The target is a CRM domain-containing protein from Pseudomonadota, or possibly one domain of it. The binding site spans helices, strands and loops, mixing positively charged side chains with histidines and a few hydrophobic residues.

Target sequence: MELTPDQRRHLRGLAHHLNPVVMIGNQGLTDAVLREIAANLDAHELIKIRVLGDDRALREEFLQKICADLGAAAVQHIGKLLLIYRATASNGDKPKIALPKAKKSKA

The starting design is a helical minibinder of 86 residues: SRRAFKRIIRKLAKKGYAAKSEKELKEILKEMLRADFAQFLEENPNASKKEKQEKKALLEQLERDVDEMDFQELQDYLKFLAEVLL

All structures and binding effects here are predicted by computation, not measured in a laboratory.

## Step 1: Ala35

Q: The binder's Ala35, in helix 2, has no steady contact with the target. What does Ala35 to Ser do?

A: The score is essentially unchanged, so the start remains the parent sequence, the design each step builds on. Serine finds no partner either, though elsewhere binder Glu73 gains a salt bridge to target Arg56.

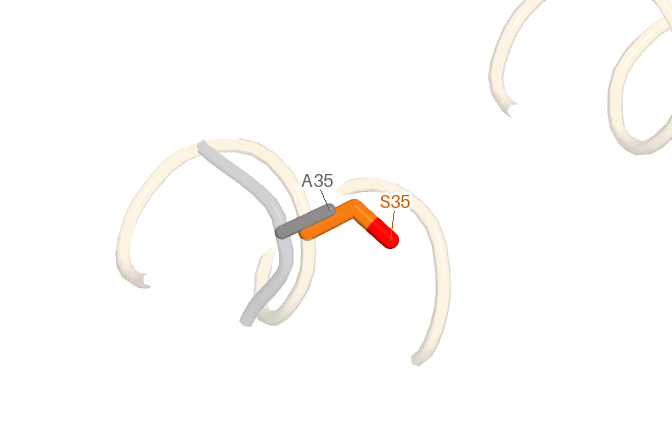
Ala35 to Ser, with the old side chain gray and the new one orange; target residues, blue in close-ups, are too distant to draw. Only one of the repeated predictions is pictured each time, with dashes for its possible hydrogen bonds; the discussion ignores those that don't recur across predictions.

## Step 2: Asp65 and Asp76

Q: Asp65 in helix 3 forms a salt bridge with target Arg50, and Asp76 in helix 4 grazes target Ile78. What about Asp65 to Asn with Asp76 to Glu?

A: The pair scores below the parent sequence and is dropped. Its placement is uncertain, but losing the charge facing Arg50 may contribute.

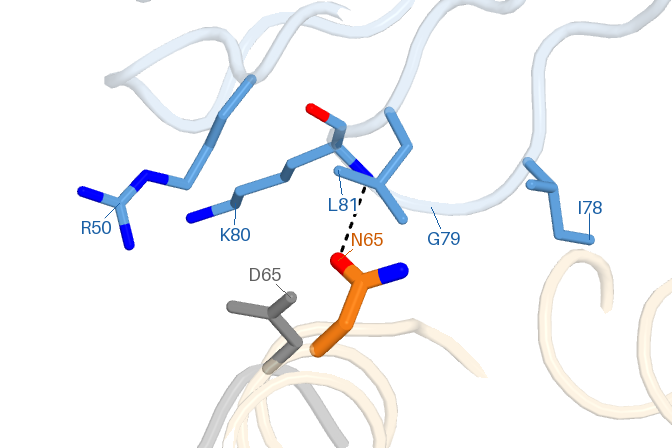
Asp65 to Asn, near target Arg50, Lys80 and Leu81.

## Step 3: Leu62 and Leu81

Q: Binder Leu62 (helix 3) and Leu81 (helix 4) lightly touch target Leu81 and His16, respectively. How do Leu62 to Gly and Leu81 to Ile fare?

A: They are predicted to impair binding severely and are discarded. No reliable arrangement emerges; glycine may destabilize helix 3.

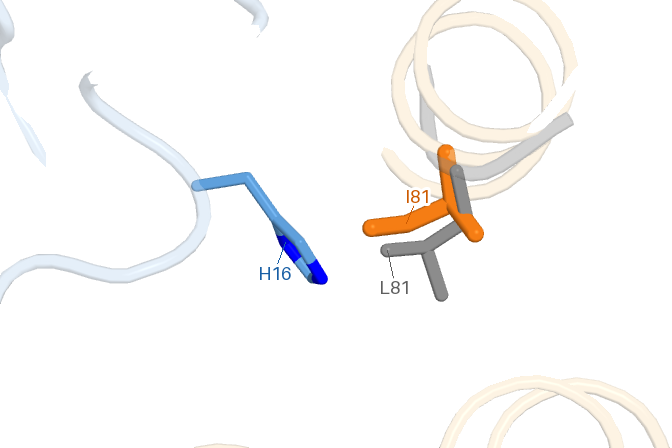
Binder Leu81 to Ile, beside target His16.

## Step 4: Glu73

Q: Glu73 in helix 4 pairs with target Arg59. Does Glu73 to Asp matter?

A: The modelled interaction holds level, and Glu73 stays. Aspartate bridges to target Arg56 and Arg59 and rests against Gly79, suggesting that either acid suits this basic patch.

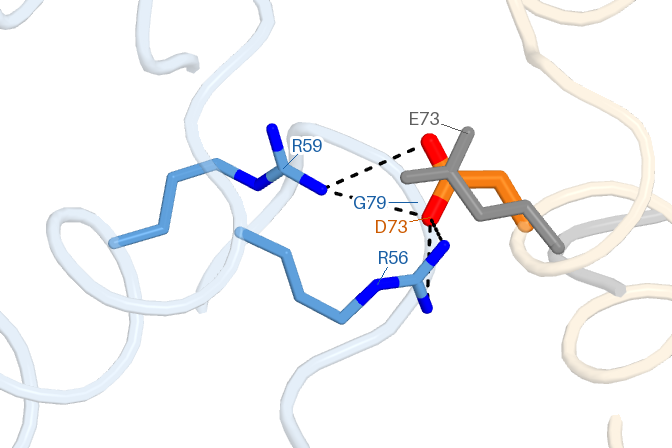
Glu73 to Asp, with target Arg56, Arg59 and Gly79.

## Step 5: Glu68, Tyr77 and Glu83

Q: Glu68 (helix 3) and Glu83 (helix 4) form salt bridges with target Lys80 and Arg12, while Tyr77 (helix 4) lies against target Ile78. What follows from Glu68 to Asn, Tyr77 to Met and Glu83 to Val?

A: The variant is far inferior by the score and is set aside. It cannot be placed with confidence, plausibly because two acids and an aromatic ring disappear together.

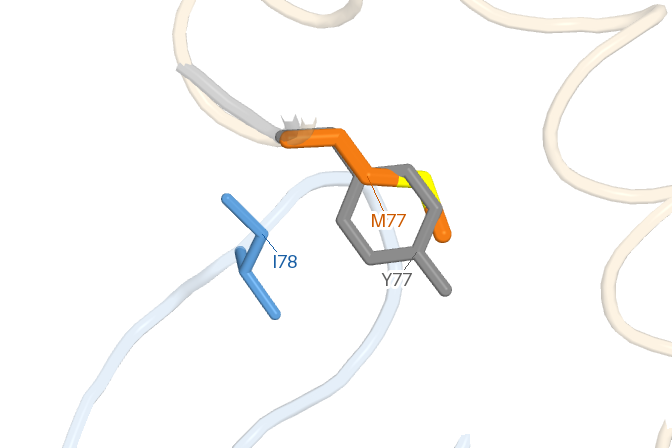
Tyr77 to Met by target Ile78, overlaid on the parent's pose.

## Step 6: Asp65, Met69 and Glu83

Q: Asp65 and Glu83 pair with target Arg50 and Arg12, and the loop residue Met69 brushes target Gly79. What of Asp65 to Lys, Met69 to Gln and Glu83 to Gln?

A: The modelled interaction gets much weaker, so the parent sequence stands. The geometry is unresolved, but a more positive binder probably suits this basic surface poorly.

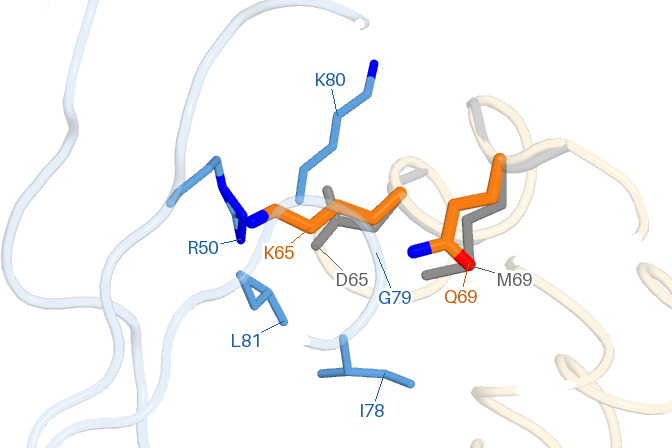
Asp65 to Lys and Met69 to Gln, overlaid on the parent's pose near target Arg50 and Gly79.

## Step 7: Asp36 and Asp65

Q: Asp36 in helix 2 hydrogen-bonds to target His16, and Asp65 pairs with target Arg50. How do Asp36 to Glu and Asp65 to Tyr fare?

A: They are predicted to improve binding, and both enter the parent sequence. Glu36 lies against His16 and hydrogen-bonds to it and to target His17. Tyr65 trades the salt bridge for packing against target Pro20, Arg50 and Leu81. Binder Glu68 adds a backbone hydrogen bond with target Lys80, and Glu83 a salt bridge to target Arg9. Longer reach and broader packing may both help, but their shares cannot be separated.

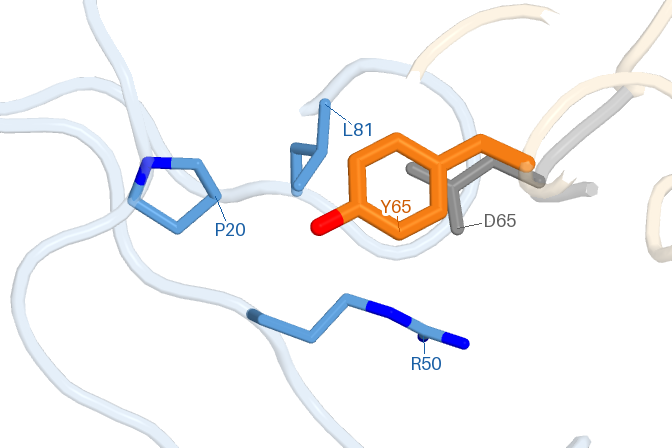
Asp65 to Tyr, with target Pro20, Arg50 and Leu81.

## Step 8: Gln61, Glu68 and Glu73

Q: Gln61 in helix 3 skims target Asn19 and Pro20. Glu68 engages target Arg50 and Lys80, and Glu73 engages target Arg59, Gly79 and Lys80. What do Gln61 to Phe, Glu68 to Tyr and Glu73 to His do?

A: The set is computed to be strongly unfavorable and is dropped. Its contacts cannot be trusted, though removing two salt-bridging acids is a likely cost.

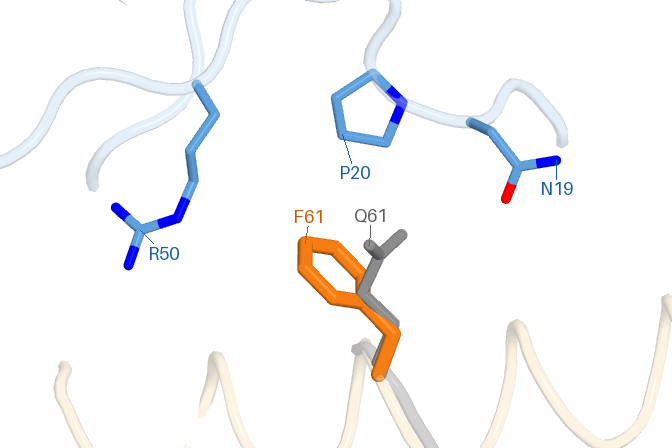
Gln61 to Phe, overlaid on the parent's pose near target Asn19, Pro20 and Arg50.

## Step 9: Asp76

Q: Asp76 only just reaches target Arg56 and Ile78. What does Asp76 to Glu do alone?

A: It scores about level with the parent sequence and is not kept. Glutamate gains a salt bridge to Arg56 without evident benefit. This hints that Asn65 is the costlier mutation in step 2, although the parent differs.

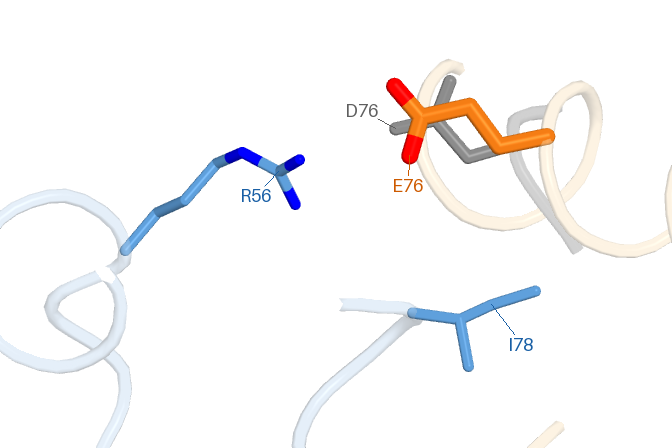
Asp76 to Glu, with target Arg56 and Ile78.

## Step 10: Asp76 and Phe80

Q: Phe80 in helix 4 nestles among target Arg12, His16, Gln76, Ile78 and Leu83, one turn from the lightly engaged binder Asp76. What about Asp76 to Gln with Phe80 to Ser?

A: The modelled interaction gets weaker, and neither is kept. Binder Gln76 hydrogen-bonds to target Arg56 and the His77 backbone and leans on Ile78, while Ser80 hydrogen-bonds to target Gln76. These contacts apparently cannot replace the ring's packing.

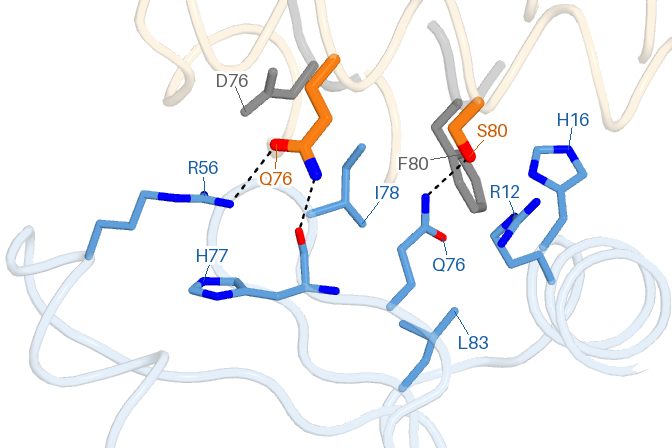
Phe80 to Ser and Asp76 to Gln, with target residues including Arg56, Gln76, His77 and Ile78.

## Step 11: Glu68 and Phe80

Q: Glu68 engages target Arg50 and Lys80, while Phe80 sits against target His16, Ile78 and their neighbors. How does Glu68 to Lys with Phe80 to Ser fare?

A: It scores far below the parent sequence, which stays. No dependable complex is predicted; charge repulsion may compound the lost packing.

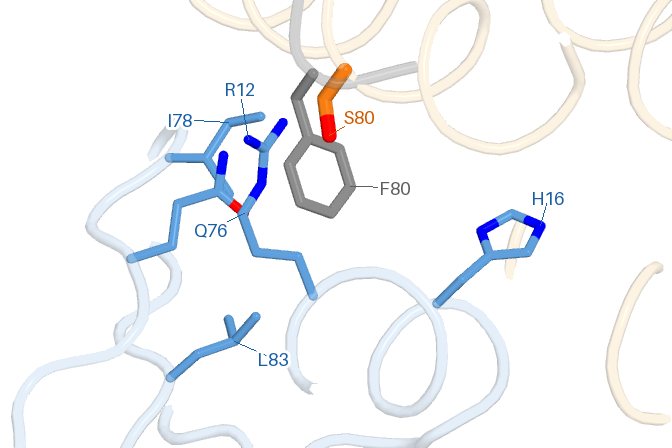
Phe80 to Ser, amid target Arg12, His16, Gln76, Ile78 and Leu83.

## Step 12: Leu62

Q: Leu62 now grazes target His16 and Lys48. What does Leu62 to Gln do?

A: The modelled interaction gets stronger, and Gln62 joins the parent sequence. It hydrogen-bonds to the His16 backbone, which a leucine side chain cannot do. That seems to outweigh losing the links from binder Glu36 to target His17 and from binder Glu83 to target Arg9.

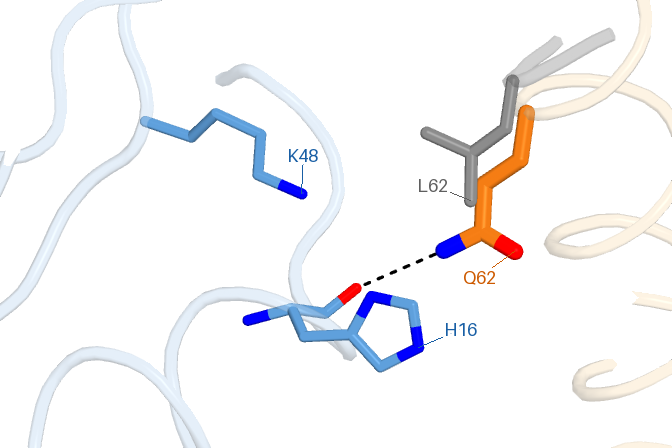
Leu62 to Gln, with target His16 and Lys48.

## Step 13: Glu36 and Phe80

Q: Glu36 hydrogen-bonds to and rests on target His16, part of the patch that binder Phe80 covers. What follows from Glu36 to Tyr and Phe80 to Leu?

A: The pair is predicted to impair binding greatly and is discarded. The binder's position is unclear. Tyrosine may be too bulky here, and leucine may cover the patch less well than a ring.

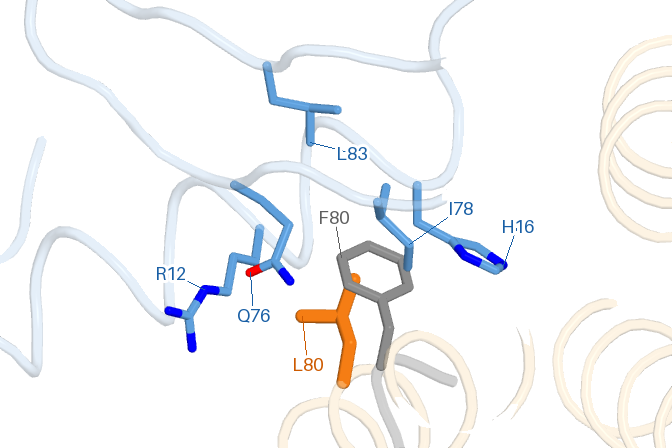
Phe80 to Leu, amid target Arg12, His16, Gln76, Ile78 and Leu83.

## Step 14: Leu33, Glu36 and Lys55

Q: Leu33 in helix 2 brushes target His16, the partner of Glu36, and Lys55 in helix 3 brushes target His17. What of Leu33 to His, Glu36 to Tyr and Lys55 to Arg?

A: This variant is far inferior by the score and is not kept. It has no well-defined placement. Tyr36, shared with step 13, is a suspect but has not been tested alone.

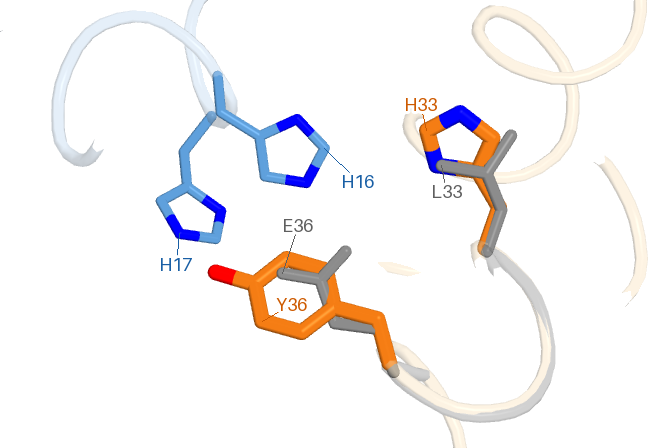
Glu36 to Tyr and Leu33 to His, overlaid on the parent's pose near target His16 and His17.

## Step 15: Gln39, Lys49 and Leu74

Q: These binder residues, in helices 2, 3 and 4, make no lasting target contact. What do Gln39 to Ala, Lys49 to Glu and Leu74 to Ala do?

A: Together they are computed to be favorable, and all are carried forward. None gains a steady contact, and binder Glu36 loses its packing against target His16, so the contacts do not explain the result. A more negative overall charge might help.

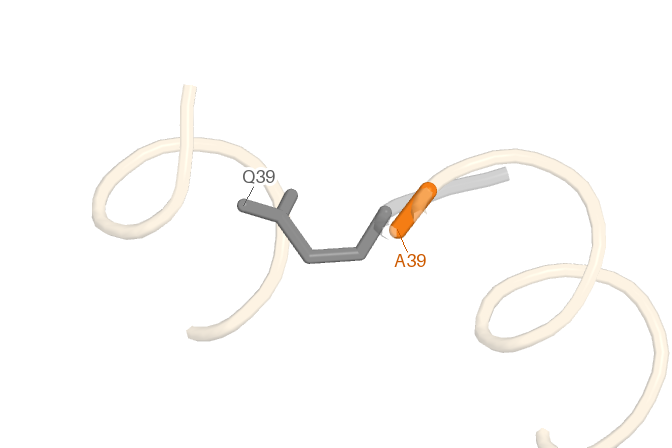
Gln39 to Ala, with no target residue near enough to draw.

## Step 16: Ile8

Q: Ile8 in the binder's helix 1 has no steady target partner. Does Ile8 to Arg matter?

A: Predicted binding is about the same, and Ile8 stays. Arginine also finds no partner, which probably explains the indifference.

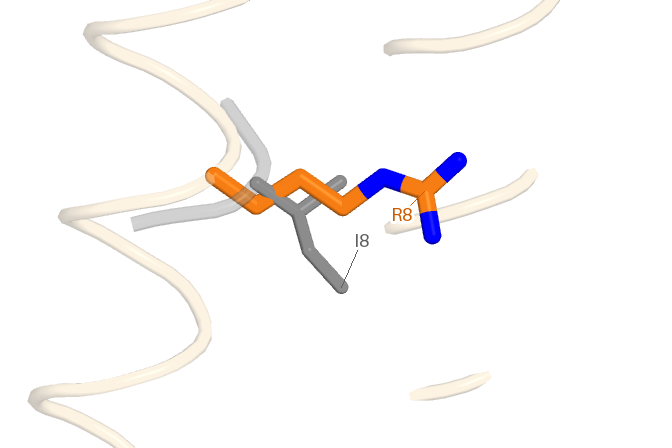
Ile8 to Arg, with no target residue within drawing range.

## Step 17: Glu36, Gln62 and Tyr65

Q: Glu36 and Gln62 hydrogen-bond to target His16, and Tyr65 covers target Pro20, Arg50 and Leu81. What happens with Glu36 to Asp, Gln62 to Leu and Tyr65 to Asp?

A: This return to the starting residues scores far below the parent sequence and is dropped. Asp36 still bonds to His16 and Asp65 regains its Arg50 salt bridge, but Leu62 only skims the target, and the contacts of binder Glu68 and Glu73 shift. Losing the His16 backbone bond and the aromatic packing is the likely cost.

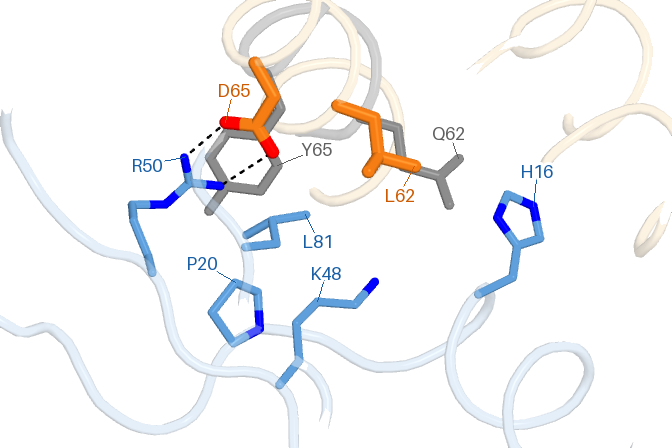
Tyr65 to Asp and Gln62 to Leu, with target His16, Pro20, Lys48, Arg50 and Leu81.

## What the target wants

The best design comes from step 15 and scores far above the start. It carries Asp36 to Glu, Gln39 to Ala, Lys49 to Glu, Leu62 to Gln, Asp65 to Tyr and Leu74 to Ala.

Final sequence: SRRAFKRIIRKLAKKGYAAKSEKELKEILKEMLRAEFAAFLEENPNASEKEKQEKKALLEQQERYVDEMDFQEAQDYLKFLAEVLL

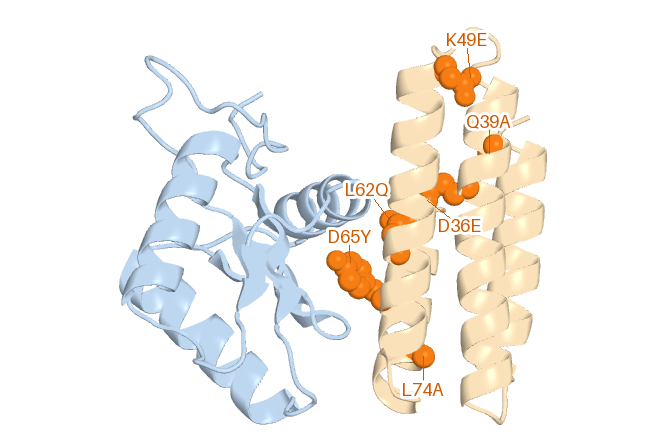
The final complex, with the target pale blue, the binder pale orange and side chains that differ from the start as orange spheres.

The predictions favor a hydrophobic center on the binder's helix 4: Phe80 among target Arg12, His16, Gln76, Ile78 and Leu83, flanked by Tyr77 on target Ile78 and Val84 on target Arg12, Gly13 and His16. From helix 3, Leu58 meets target His17, and Tyr65 spreads over target Pro20, Arg50 and Leu81.

Around target His16, they favor hydrogen-bonding side chains: Gln62, the one gain traced to a single mutation, and an acid at binder position 36. Acids also suit the basic rim, with Glu68 facing target Arg50, Glu73 (or Asp) facing target Arg59, and Glu83 facing target Arg9 and Arg12.

The predictions disfavor variants that remove those rim acids, put lysine at binder position 65 or 68, shrink Phe80, or introduce Tyr36 or Gly62. Each of these warnings rests on mutations made in combination, so the individual costs remain uncertain.